Our target is the Wzt C-terminal domain-containing protein from Candidatus Curtissbacteria, or possibly just one domain of it. The site is a surface of beta strands and nearby loops, which a 70-residue minibinder meets mainly with its second strand, a helix and the loop after that helix.

Here is the target: MFKKEKSLNSKMSDETLSVNLFVICDYALVSQEGKLSINGIFDNIYTEQTPSIHPQAFIVLSLKGKPLSEHDIKLEISSPNGKTIVINVPVRIGPNGAHNIVSRLSPLPLDEFGEYLVSVKEKQRNFGKLRFSVIKTKGQGEKTVN

And here is the starting binder: MSELDRFRLEISLYEDGELLFTITGTHFSDDEEELIAYAERAARRVLASFNKSDPDSGRSVSVTMRRVRR

Structure prediction before any mutation:
Amino acid sequence: MFKKEKSLNSKMSDETLSVNLFVICDYALVSQEGKLSINGIFDNIYTEQTPSIHPQAFIVLSLKGKPLSEHDIKLEISSPNGKTIVINVPVRIGPNGAHNIVSRLSPLPLDEFGEYLVSVKEKQRNFGKLRFSVIKTKGQGEKTVN
Amino acid sequence: MSELDRFRLEISLYEDGELLFTITGTHFSDDEEELIAYAERAARRVLASFNKSDPDSGRSVSVTMRRVRR
Repeated sequence: MFKKEKSLNSKMSDETLSVNLFVICDYALVSQEGKLSINGIFDNIYTEQTPSIHPQAFIVLSLKGKPLSEHDIKLEISSPNGKTIVINVPVRIGPNGAHNIVSRLSPLPLDEFGEYLVSVKEKQRNFGKLRFSVIKTKGQGEKTVN
Repeated sequence: MSELDRFRLEISLYEDGELLFTITGTHFSDDEEELIAYAERAARRVLASFNKSDPDSGRSVSVTMRRVRR
């Protein structure tokens, strides 16, 4: 019988994981040094019909937390009708208390017009949100405020 | 703080031969067994994405960890 010291009973440290940056964009990368490059942050996608797809989108997440702690987080993408896509994202916080993640989706499904919510969760705790809207190209004389 | 090695981590989920998403980030480790164990746990977590009841059905995960900085 082995006693394990690693994460046998991780403390209730849910409050140590927080969001520094949470955006959706056209392109992003994490450099070899762990730095973020973000291009084309958007809050609207224009399309003529749904269901459809957006060919590629990047979700960028910059986190703060206890150095070297391990977390299992979820990115939940909820459409206006309540359908949800769940992406499981394993995380290990760096020695400096930070972790940068880029999630590339190819494609991003668009099943309805309206507002989409992307949430970042650990277990039951929702600790970050972003929104984007899918807008029918007809009548697009107005912009959504972000 | 200890001098851990830095690794560029990429985890990709495929379904029926098509790439669905890729997660890119940095991992720090000085223990090869820990690195391998983490890769296995991370792969299993990613494989369960999209709320599928059978995470192995028609799906596969690729994990790449490349050392950065010496």

Every structure and outcome you will meet is computed, and none has been confirmed by experiment. Each candidate is made from the baseline, meaning the best design so far, and mutations are always in the binder.

We begin with T26->I, on the second strand, where threonine makes a backbone hydrogen bond to the target's H99. Predicted engagement of the target intensifies. Isoleucine rests against target Q32 and G34, and the larger nonpolar side chain probably covers that patch better. This becomes the baseline.

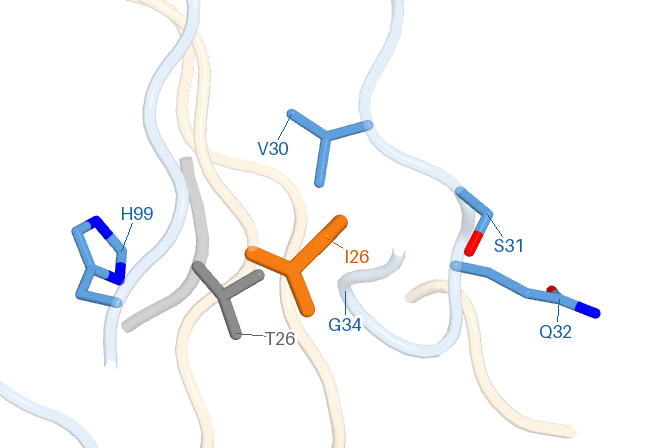
T26->I, with the old side chain gray, the new one orange, and target residues including Q32, G34 and H99 blue. The close-ups each come from a single predicted structure, whose polar contacts are dashed; some don't hold up in repeat predictions, and the text doesn't count them.

Now to the helix and R41->I. This arginine forms a salt bridge with target E70, but also sits near the like charge of target R92. The modelled effect on binding is negative. Isoleucine finds no steady contact, which suggests that the bridge is worth more than the repulsion costs.

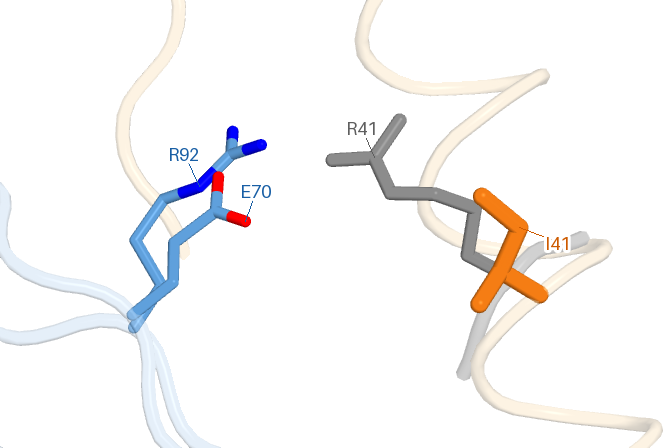
R41->I beside target E70 and R92.

F28->E replaces a second-strand phenylalanine that leans on target P95. It is predicted to be about binding-neutral. Glutamate leans on the same proline, so the ring seems dispensable. The baseline stays.

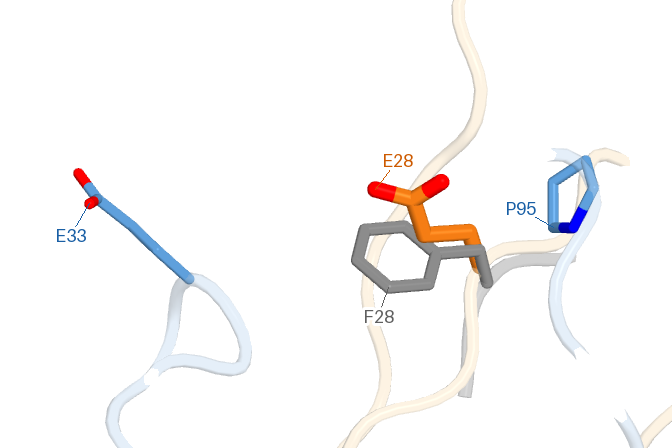
F28->E near target E33 and P95.

Consider I26->Y/F28->Q/V46->S. On the target, the isoleucine touches Q32 and G34, the phenylalanine P95, and the helix valine P90. The computed call: far worse. Tyrosine shifts to target V30 and V102, while glutamine and serine only graze the prolines. Lost nonpolar contact may be the cost, but we cannot assign it to one mutation.

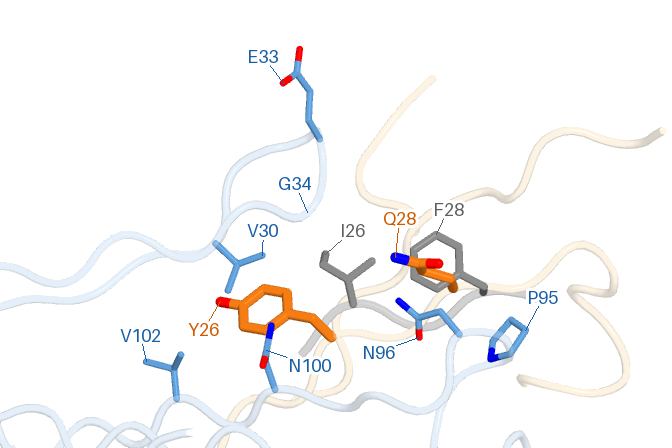
I26->Y/F28->Q among target residues including V30, P95 and V102.

Y38->D changes a helix tyrosine that lies across target E70 and R92 and hydrogen-bonds to the latter's backbone. Predicted engagement wanes sharply. Aspartate forms a salt bridge with R92 but brings negative charge close to E70, and binder R41 loses its bridge there. One new charge pair apparently cannot make up for that and the missing ring.

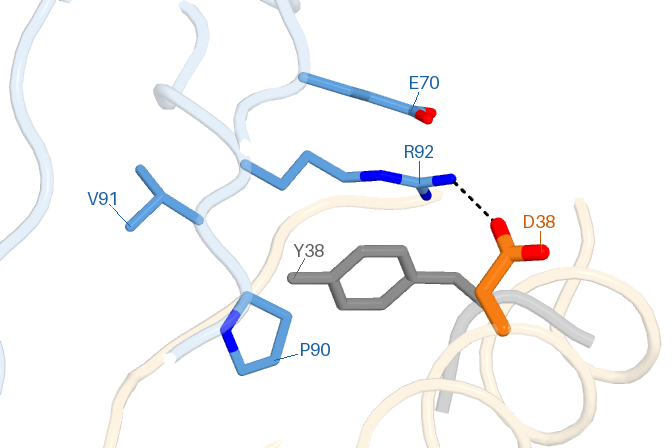
Y38->D with target E70, P90, V91 and R92.

Back on the second strand, H27->E replaces a histidine resting against target H99. The expected effect on binding is roughly neutral. Glutamate makes a salt bridge with target R92 instead, perhaps an even trade, and it is not kept.

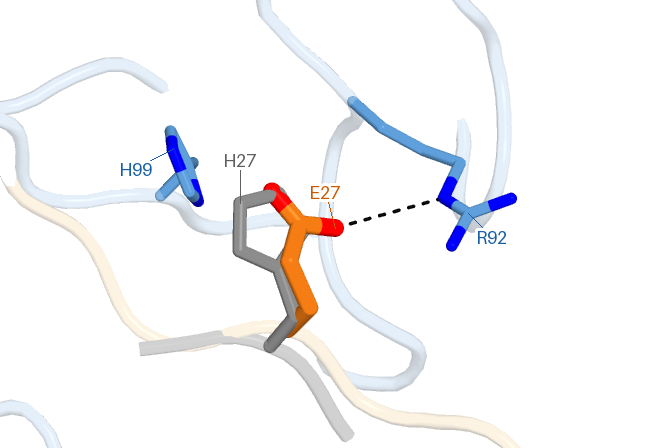
H27->E near target R92 and H99.

Next is F21->Q/F28->R/N51->K. The strand's F21 touches target I87 and L105, its F28 touches target P95, and the loop's N51 touches target V86. In the model, the set is about binding-neutral. Glutamine hydrogen-bonds to target N88 and S103, and arginine adds a backbone bond to target R92, while lysine has no steady partner. Gains and losses may cancel, and the baseline holds.

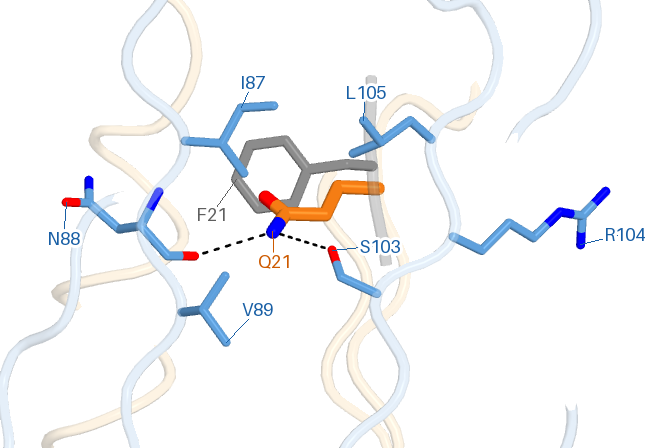
F21->Q among target residues including I87, N88, S103 and L105.

In T24->S/I26->L/A48->E, the threonine pairs backbones with target V102, the isoleucine meets target Q32 and G34, and the helix alanine just brushes target N88. The predicted call: no real difference, so nothing is carried forward. Serine keeps the pairing, leucine lies against target E33 and G34, and glutamate stays peripheral. Each seems to do much the same job as before.

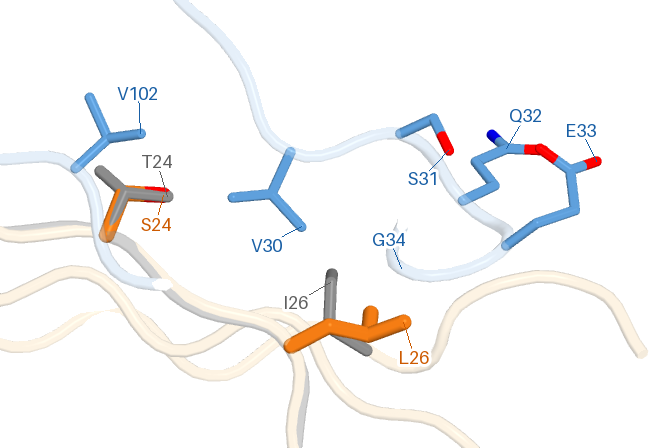
I26->L/T24->S with target residues including E33, G34 and V102.

Take I26->E/E34->L/Y38->F. Along with that same isoleucine, we change a helix glutamate that bridges to target R92 close to target E70, and the tyrosine lying over both. Modelled engagement wanes. The new glutamate leaves target Q32 and G34 for V30 and H99, and leucine hardly reaches R92. Phenylalanine keeps broad contact but lacks the tyrosine's hydrogen bond. Any of these losses could matter.

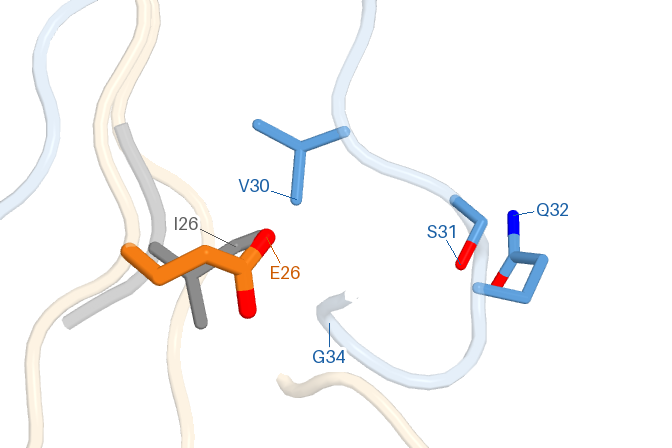
I26->E beside target V30, S31, Q32 and G34.

F21->L/T24->S/F28->E lies wholly on the second strand. The old residues respectively touch target I87 and L105, pair with target V102, and lean on target P95. The predicted effect on binding is positive. Yet all those contacts persist, and the only addition is a backbone hydrogen bond from binder L19 to target S106, so the contacts explain little. F28->E alone is neutral, but neither of the others is isolated. All three enter the baseline.

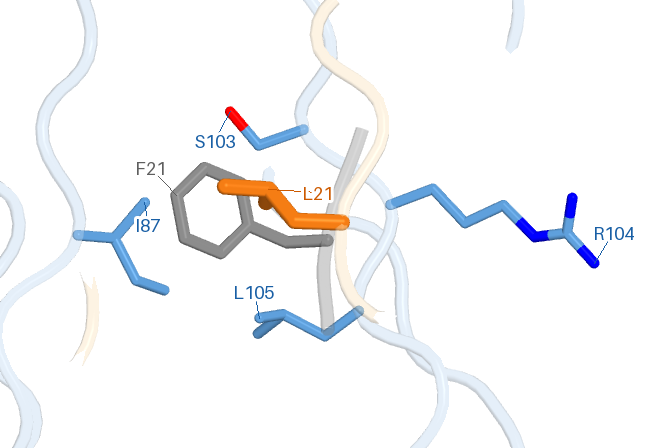
F21->L with target I87, S103, R104 and L105.

R69->Y sits in the binder's tail, where arginine only skims target Q32. It is computed to be about binding-neutral. Tyrosine skims the same residue, so the position is probably too peripheral to matter, and we keep arginine.

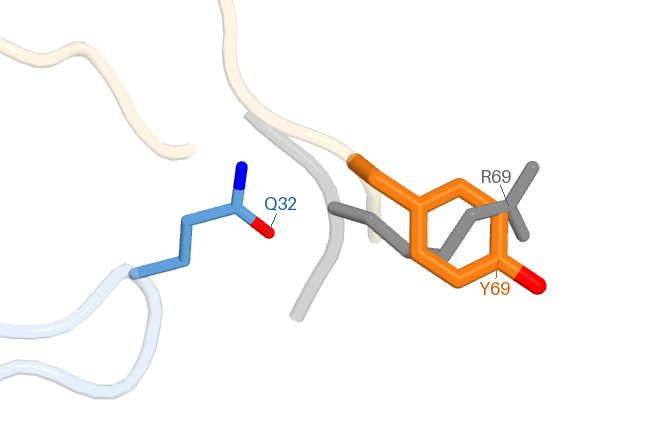
R69->Y near target Q32.

Now try L19->T/I26->L/R45->E. The strand leucine makes that backbone bond to target S106, and the isoleucine now covers target V30, Q32 and G34. The helix arginine bridges to target D72, touches target P90 and makes a backbone bond to target N88. The modelled call: worse. Threonine keeps its bond, but the new leucine retains only V30, and glutamate only P90. Losing the hold on acidic D72 is a plausible cause, though thinner contact at binder position 26 may contribute.

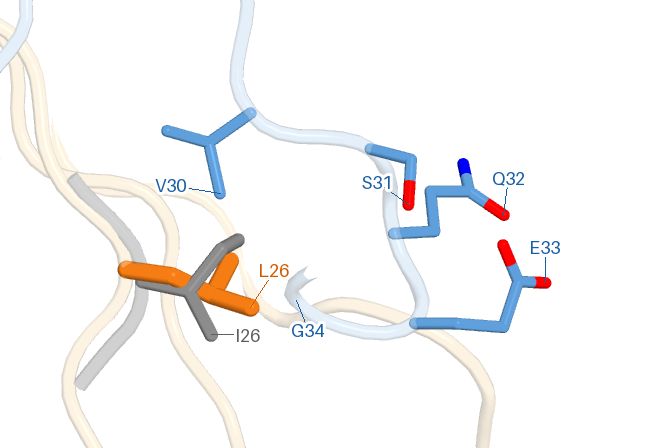
I26->L alongside target V30 through G34.

L19->F/L21->R/R45->H changes the same leucine and arginine, plus the leucine lying against target I87 and L105. Predicted engagement falls steeply. The model cannot place this binder reliably, so there are no new contacts to interpret. A charge on that nonpolar patch could be unwelcome, but that is conjecture.

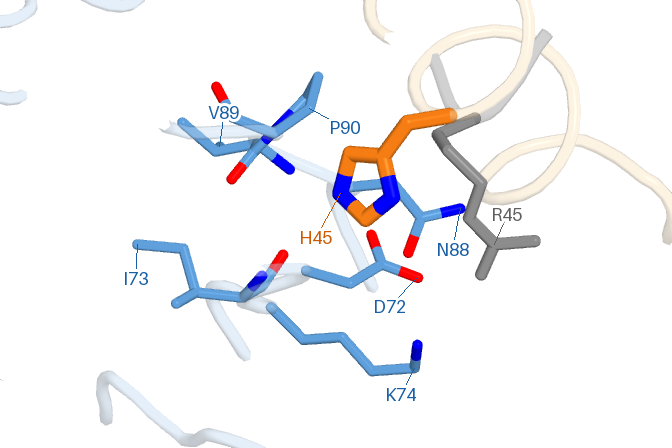
R45->H, with the variant laid onto the earlier design's pose, near target D72, N88 and P90.

S49->D takes us to the loop after the helix, where serine touches target I87 and hydrogen-bonds to the backbone of target N88. The computed effect on binding is negative. Aspartate touches N88 without that bond, and neighboring binder F50 loses both its contact with target I85 and its backbone pairing with target V86. Serine seems to hold this loop in position.

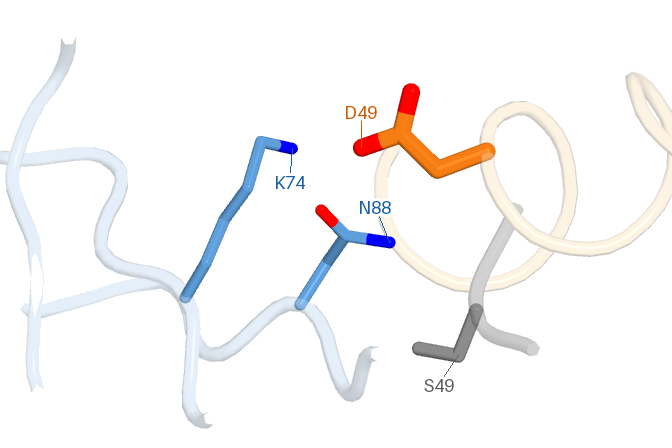
S49->D, with the old binder laid onto the new pose, near target K74 and N88.

L20->F/S24->T/S49->L changes that serine along with two strand residues that pair backbones with target S106 and V102. The set is a predicted loss for binding. Both strand pairings survive, but leucine lacks the bond to target N88, and binder F50 loses the same contacts as before. Seeing this with two such different side chains points toward the missing serine, although this candidate does not isolate it.

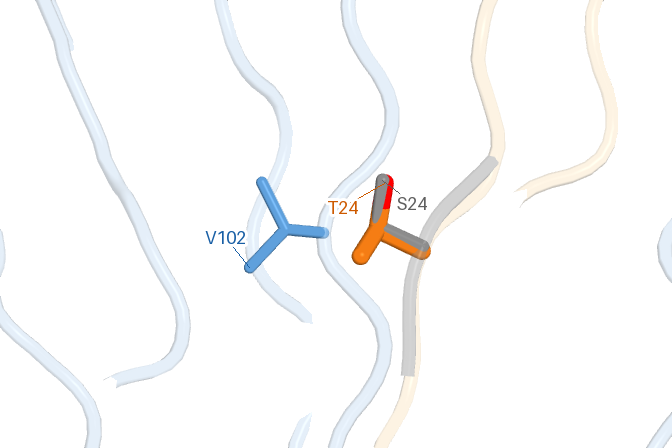
S24->T beside target V102.

In H27->D/R45->Y/F50->Y, the histidine touches target H99, and the arginine engages target D72, N88 and P90. The phenylalanine meets target I85, I87 and L105 while pairing with target V86. The predicted call: better. Binder Y45 gives up the salt bridge but spreads over target D72, I73, N88, V89 and P90, hydrogen-bonding to the backbone of I73. Binder Y50 keeps its predecessor's partners except L105, and the aspartate makes little contact. The broad reach of Y45 is an attractive explanation, but the three mutations arrive together, and all are kept.

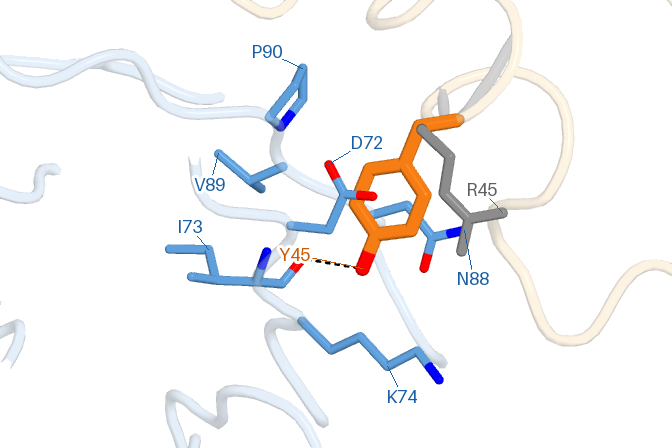
R45->Y with target D72, I73, K74, N88, V89 and P90.

That gives us the best design overall, F21->L/T24->S/T26->I/H27->D/F28->E/R45->Y/F50->Y. It is predicted to bind far better than the start, and its interface is modelled with confidence.

Here is its sequence: MSELDRFRLEISLYEDGELLLTISGIDESDDEEELIAYAERAARYVLASYNKSDPDSGRSVSVTMRRVRR

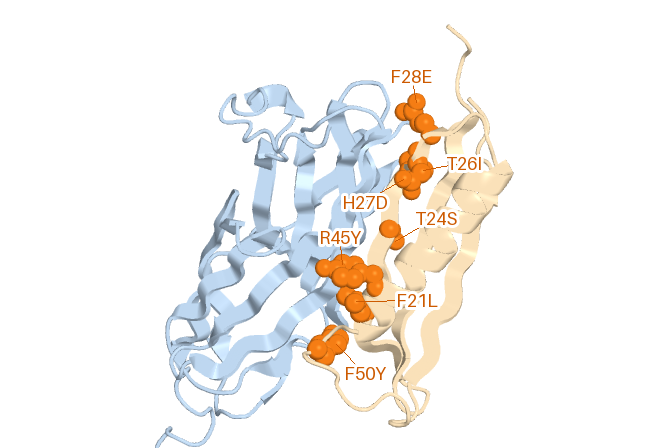
The whole final complex, with the target pale blue, the binder pale orange, and side chains that differ from the start as orange spheres.

So what does this target want? The predictions favor a binder strand whose positions 20, 22 and 24 pair backbones with target S106, R104 and V102. Along it they favor nonpolar side chains, with leucine at 21 against target I87 and L105, and isoleucine at 26 against target V30, Q32 and G34. Binder positions 27, 28 and 69 look more forgiving.

On the helix, they favor tyrosine at 38 over target E70 and R92, arginine at 41 to bridge to E70, and nonpolar contact with target P90. The best design also has a broad, hydrogen-bonding tyrosine at 45. In the loop they favor serine at 49, followed by an aromatic residue whose backbone pairs with target V86. They argue against aspartate at binder position 38 or 49 and against trading away the bridge at 41. Less certainly, because these come only in combinations, they disfavor tyrosine or glutamate at 26, glutamate or histidine at 45, serine at 46 and leucine at 49.